# Side-chain recognition between a minibinder and a HIT family protein

The surface covered by the binder was made mostly of loops on a HIT family protein from the Rhizobium/Agrobacterium group. One loop ran from arginines through a serine into a nonpolar stretch of proline, alanine and leucine. A second, hydrophobic loop and part of a helix adjoined it. The binder was a helical miniprotein of 79 residues.

Target sequence: MNFEDDCIFCRITSRRSPALIVYESTHFICFFPIKPDVYGHILIVSRNHYPDLEHSPPDIGSDLFATVRTLFDRCRKRIQATGFNLLAANGTSAGQSVDHLHFHFLPRLDNDGLDAWPVFPSISPNLTELFELLSGQDGDA

Starting binder sequence: QSLETLREESREMFLMLAEQYKDSPKLVEFLETAAEVEDVEEAINALRQLKGVVEGRGETNPALDAFLARAERDYAALQ

Computed backbone of the complex, before any changes:
Amino acid sequence: MNFEDDCIFCRITSRRSPALIVYESTHFICFFPIKPDVYGHILIVSRNHYPDLEHSPPDIGSDLFATVRTLFDRCRKRIQATGFNLLAANGTSAGQSVDHLHFHFLPRLDNDGLDAWPVFPSISPNLTELFELLSGQDGDA
Amino acid sequence: QSLETLREESREMFLMLAEQYKDSPKLVEFLETAAEVEDVEEAINALRQLKGVVEGRGETNPALDAFLARAERDYAALQ
Repeated sequence: MNFEDDCIFCRITSRRSPALIVYESTHFICFFPIKPDVYGHILIVSRNHYPDLEHSPPDIGSDLFATVRTLFDRCRKRIQATGFNLLAANGTSAGQSVDHLHFHFLPRLDNDGLDAWPVFPSISPNLTELFELLSGQDGDA
Repeated sequence: QSLETLREESREMFLMLAEQYKDSPKLVEFLETAAEVEDVEEAINALRQLKGVVEGRGETNPALDAFLARAERDYAALQ
């Protein structure tokens, strides 16, 4: 039921748009992006249209990590990957460009010269206040 | 030359390629899905991906190469 006709990922998961699909799980379809960032770059895209993580079913996370383990095992054995980055942009402030739950699986090779971790500005938060705000149980605030 | 004509020619190319690569069920699925796409830019992107697969196999496909080059040129001219 979760389908958006103007969503390219919905069109791919329903086979209305072509994709080079390499793996499928209960909740995900994994395929190559049109413009890959690294060798072996795979998009892990939810079968149903969930706009972001918080709108997805609770059990989707176990399937995600099982999917990631399968993809990494294949990349390690078949393309000699020694690691991976798993990236997501959840929400507009994080730069989510397609409003359909997806993750970027980026295999990494030794000395590949890539940097998937951006440089962040320094901050000096009030850690006591922040800790108390974030560590309380729901309903304590 | 029109976007509709280019879409129809792309469809014919995809169906011809699906027959050519019929021993690869995953490629056939990709190509048959691409044949039904109405958006010409999406069709061109699919042709580029197939070219990458063909080259990765150590092969060439002159019909694919010639059509893709023309399709890219014609599409750009229609924009």

In the starting model, the binder's second helix lay along the target loop from R15 to L20, while its third helix met the same loop and reached target I34. All structures and binding effects described here were computed, not measured. Each step made one substitution in the working design, meaning the best design found up to that point.

## Step 1: F30V

Valine replaced F30, which projected from the binder's second helix onto target P18, A19 and L20. Predicted binding was far weaker, and phenylalanine was retained. The variant could not be placed reliably on the target, so its contacts were unknown. A short, branched side chain probably could not cover the nonpolar patch as the ring had.

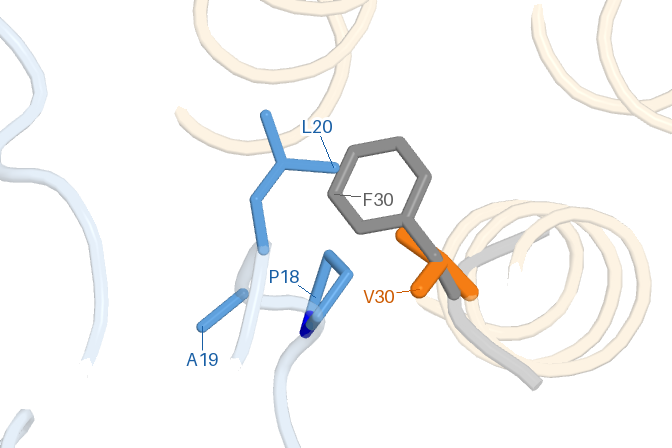
F30V beside target P18, A19 and L20, with the old side chain in gray, the new one in orange and target residues in blue. These views use one predicted model apiece and draw its polar contacts as dashes; the description keeps to bonds found in a majority of the models.

## Step 2: T33I

Binder T33, on the second helix, rested against target S17 and P18 and was changed to isoleucine. Predicted binding became stronger, and T33I entered the working design. I33 kept the threonine's partners and also reached target R15. Isoleucine branches like threonine but carries an ethyl group in place of the hydroxyl, which likely fitted better against the proline ring and the arginine's hydrocarbon stem.

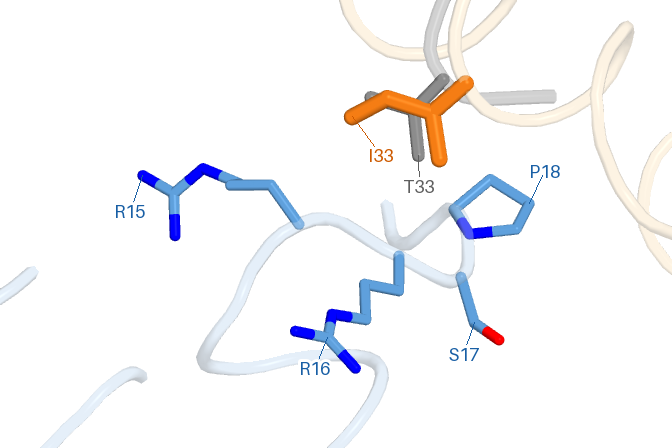
T33I with target R15, R16, S17 and P18.

## Step 3: S24D

S24, in a binder loop with no lasting contact with the target, became aspartate. Predicted binding was essentially unchanged, so serine stayed. The aspartate found no partner either, and its charge presumably lay too far from the interface to matter.

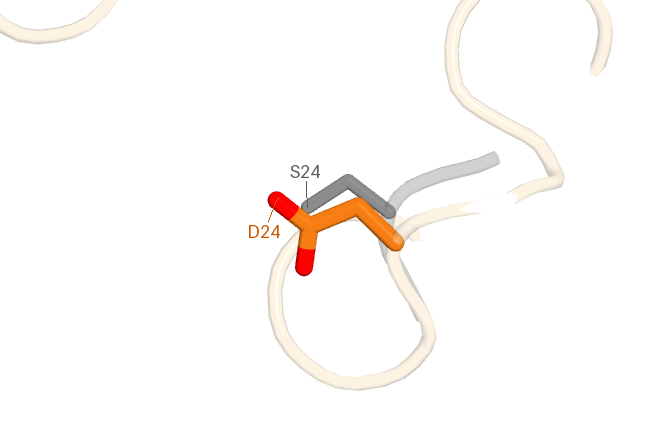
S24D, with no target residue near enough to show.

## Step 4: L50M

Methionine was substituted for L50, a residue of the binder's third helix that did not consistently touch the target. The result was stronger predicted binding, and L50M joined T33I in the working design. M50 also stayed clear of the target, while neighboring Q49 lost a hydrogen bond to the backbone of target P33. These contacts did not explain the gain, although a change in the binder's own packing was possible.

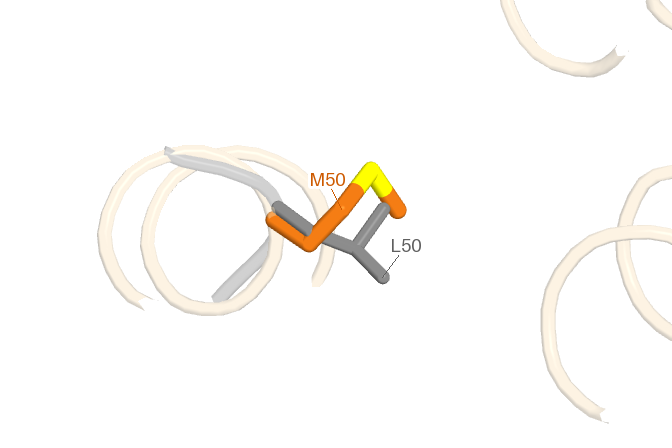
L50M, with no target residue within drawing range.

## Step 5: Q49L

Q49, on the binder's third helix, leaned on target L20 and was replaced by leucine. This weakened predicted binding and was not kept. L49 touched target I34 as well as L20, so added nonpolar contact was not enough. The glutamine amide may have been better suited to a position within reach of the target's polar backbone.

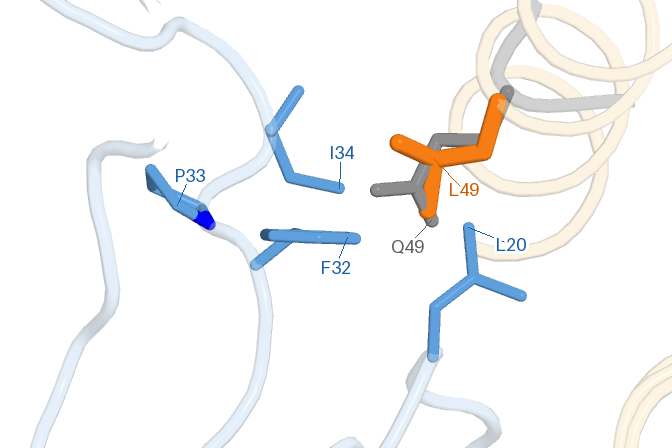
Q49L with target L20, F32, P33 and I34.

## Step 6: E32R

The charge of binder E32, a second-helix residue without a regular partner on the target, was reversed with arginine. Predicted binding stayed about level, and the substitution was set aside. R32 did not engage the target, which probably explained the tolerance. Binder Q49 regained its hydrogen bond to the target P33 backbone, without evident benefit.

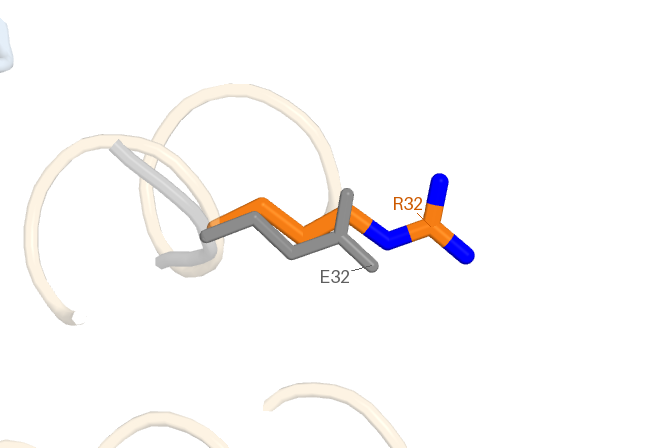
E32R, with no target residue close enough to appear.

## Step 7: E42D

E42, on the binder's third helix, formed a salt bridge with target R11 and a hydrogen bond to S17. Shortening it to aspartate gave weaker predicted binding, so glutamate remained. D42 preserved those interactions and pressed against S17, while binder V37 shifted from target P18 to S17. Reaching the same partners with one less methylene may have compromised the surrounding fit.

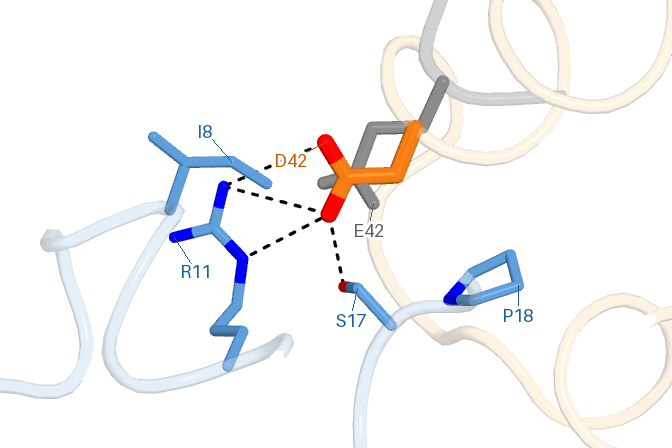
E42D with target I8, R11, S17 and P18.

## Step 8: I33F

Phenylalanine took the place of binder I33, which lay against target R15, S17 and P18. Predicted binding turned much weaker, and isoleucine was kept. The ring added contact with target R16, and binder Q49 touched I34 and hydrogen-bonded to the P33 backbone. Despite the broader contact, the ring was probably too bulky to sit comfortably against the loop.

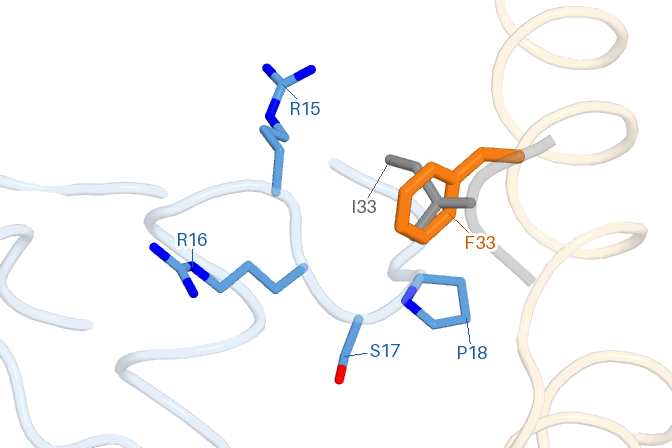
I33F with target R15, R16, S17 and P18.

## Step 9: F30L

Binder F30, covering target P18, A19 and L20, was exchanged for leucine. The variant had far weaker predicted binding and was dropped. L30 met the same residues, and binder I33, Q49 and V53 gained contact with target R16, I34 and L20, respectively. The contacts alone did not account for the loss, but a flat aromatic face may have matched this patch more closely than a branched chain.

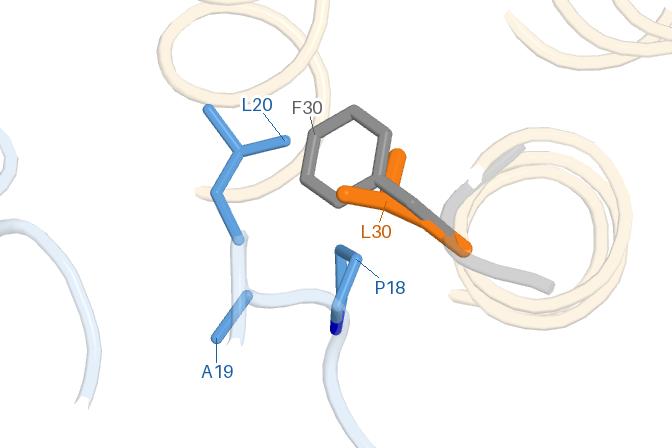
F30L with target P18, A19 and L20.

## Step 10: Q49Y

Tyrosine was introduced at binder position 49, where glutamine touched target L20. Predicted binding weakened sharply, and the working design kept Q49. Y49 lay against target L20, P33 and I34 and hydrogen-bonded to the backbone of F32, P33 and I34. Nothing in these contacts explained the outcome, though accommodating a large, rigid ring may have carried a cost.

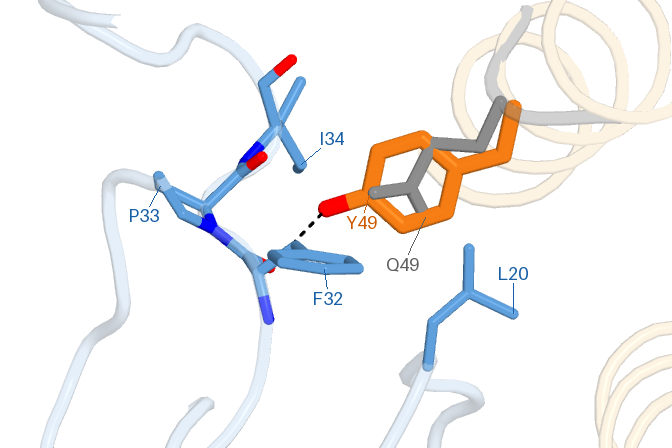
Q49Y with target L20, F32, P33 and I34.

## Step 11: V37S

V37, in the loop after the binder's second helix, touched target P18 and was changed to serine. There was no appreciable change in predicted binding, and valine stayed. S37 made no lasting contact, while binder E42 settled against target S17 and P18 and lost its salt bridge with R11. Either the valine contributed little or the rearrangement offset its loss.

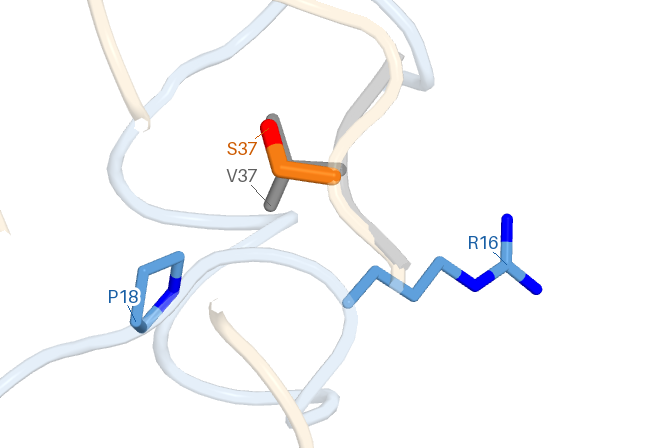
V37S with target R16 and P18.

## Step 12: Q49I

Isoleucine replaced binder Q49 at its contact with target L20. Much weaker predicted binding followed, and the substitution was rejected. I49 still touched L20, so no lost partner accounted for the result. Isoleucine lacks the amide and branches close to the backbone, which suggested that the position preferred a slender, flexible chain with a polar tip.

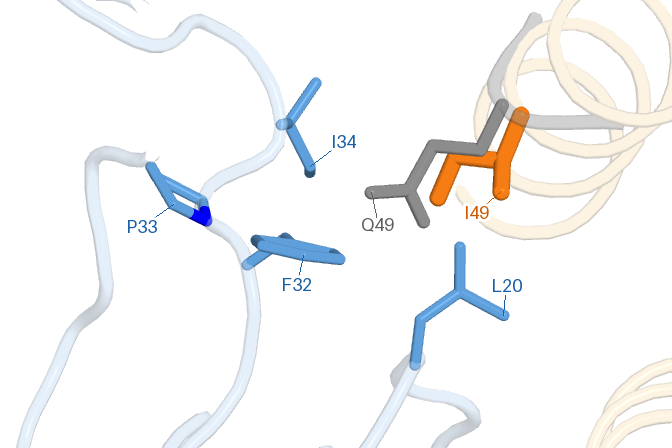
Q49I with target L20, F32, P33 and I34.

## Step 13: I33D

Binder I33, in contact with target R15, S17 and P18, became aspartate. Predicted binding was weaker, leaving the working design as it was. D33 formed a salt bridge with R15 and still touched P18, and binder Q49 hydrogen-bonded to the target P33 backbone. Packing against R15 and S17 was lost, however, and the ion pair apparently did not repay that loss or the cost of stripping water from the carboxylate.

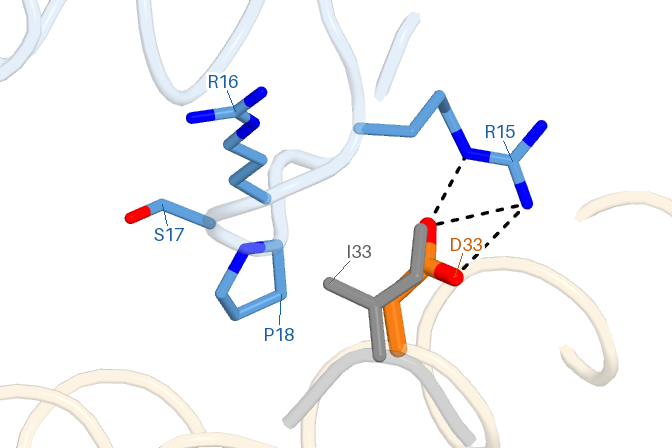
I33D with target R15, R16, S17 and P18.

## Step 14: A34L

A34, on the binder's second helix, set its methyl group against target P18. With leucine there, predicted binding was far weaker, and alanine was retained. The modelling gave no dependable arrangement of the complex. The larger side chain probably kept the helix from approaching the proline closely.

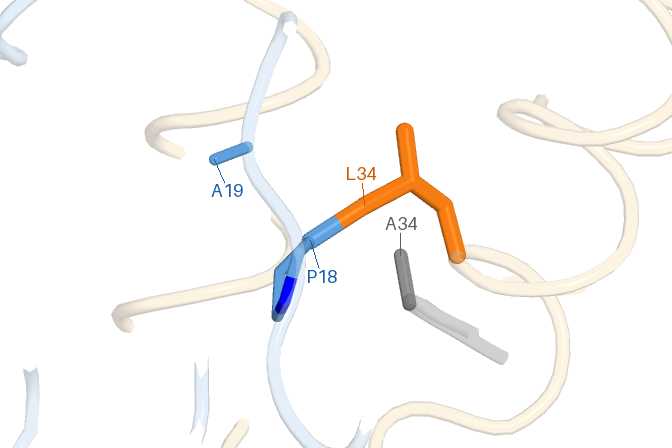
A34L with target P18 and A19.

## Step 15: E29D

Aspartate was substituted for E29, which reached from the binder's second helix to form a salt bridge with target R15. Predicted binding weakened, so glutamate was kept. The salt bridge persisted with D29, leaving the cause uncertain. As at position 42, the longer acid may have paired with arginine in a more relaxed geometry.

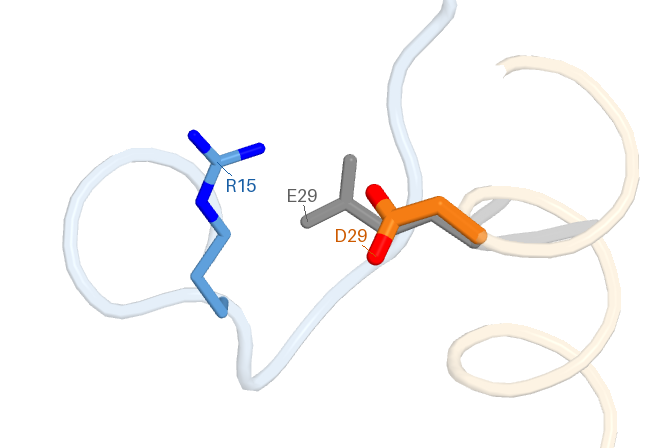
E29D with target R15.

## Step 16: V53A

V53, on the binder's third helix, only grazed target L20 and was trimmed to alanine. The substitution produced weaker predicted binding and was not carried forward. A53 had no consistent contact with the target, and the salt bridge between binder E42 and target R11 disappeared. Valine may have helped position the third helix despite its slight direct contact.

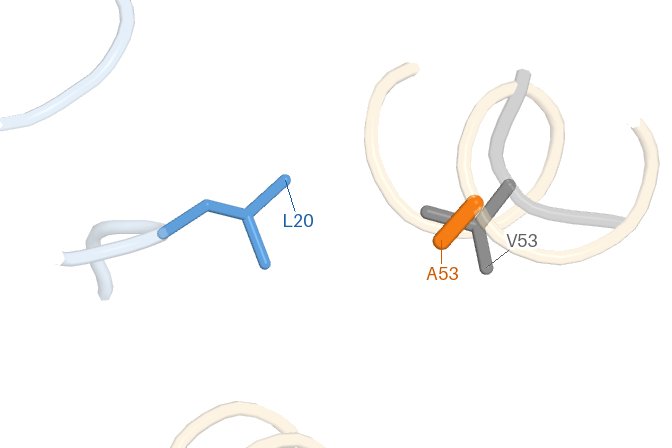
V53A with target L20.

## Step 17: F30Y

Tyrosine replaced binder F30 over target P18, A19 and L20. Predicted binding came out weaker, though less severely than with valine or leucine, and F30 stayed. Y30 kept the same partners, while binder Q49 gained contact with target I34 and a hydrogen bond to the P33 backbone. The ring likely preserved much of the fit, with its hydroxyl poorly suited to the nonpolar patch.

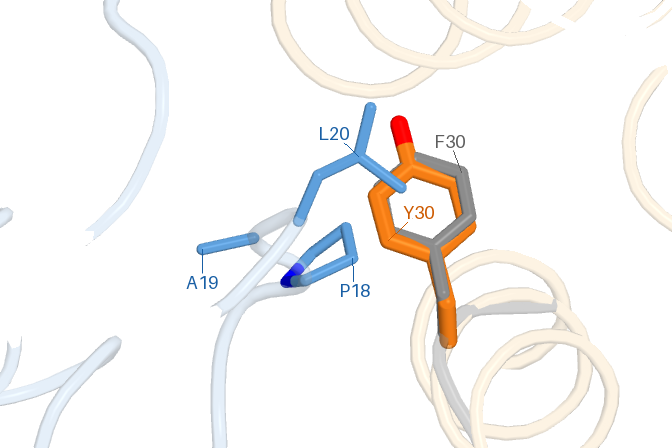
F30Y with target P18, A19 and L20.

## The final design and the target's preferences

The best design carried T33I and L50M. Its predicted binding was far stronger than that of the starting design, and its interface was modelled with confidence.

Final binder sequence: QSLETLREESREMFLMLAEQYKDSPKLVEFLEIAAEVEDVEEAINALRQMKGVVEGRGETNPALDAFLARAERDYAALQ

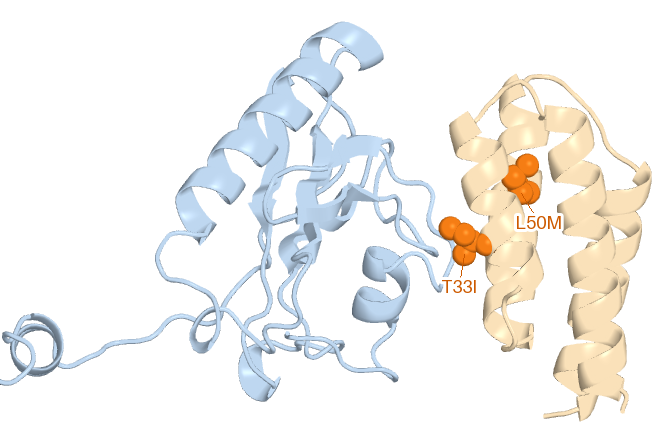
The final complex, with the target in pale blue, the binder in pale orange and the side chains from T33I and L50M as orange spheres.

The predictions favored a close nonpolar fit between the binder's second helix and the target loop around P18. This meant phenylalanine at binder position 30, a medium-sized hydrophobic residue such as isoleucine at 33, and a small one such as alanine at 34. Around that core, they favored glutamate over aspartate at 29 and 42, paired with target R15 and R11. Along the third helix they preferred glutamine at 49, valine over alanine at 53, and methionine over leucine at 50, although that residue made no steady contact. Binder positions 24, 32 and 37 tolerated the substitutions tried.

The changes to avoid, by these predictions, were removing or hydroxylating the ring at 30, placing a ring or an acid at 33, enlarging 34, and putting branched hydrophobic or aromatic residues at 49. Several weaker variants touched more of the target than the working design did, so side-chain size and shape appeared to matter more to predicted binding than additional contacts.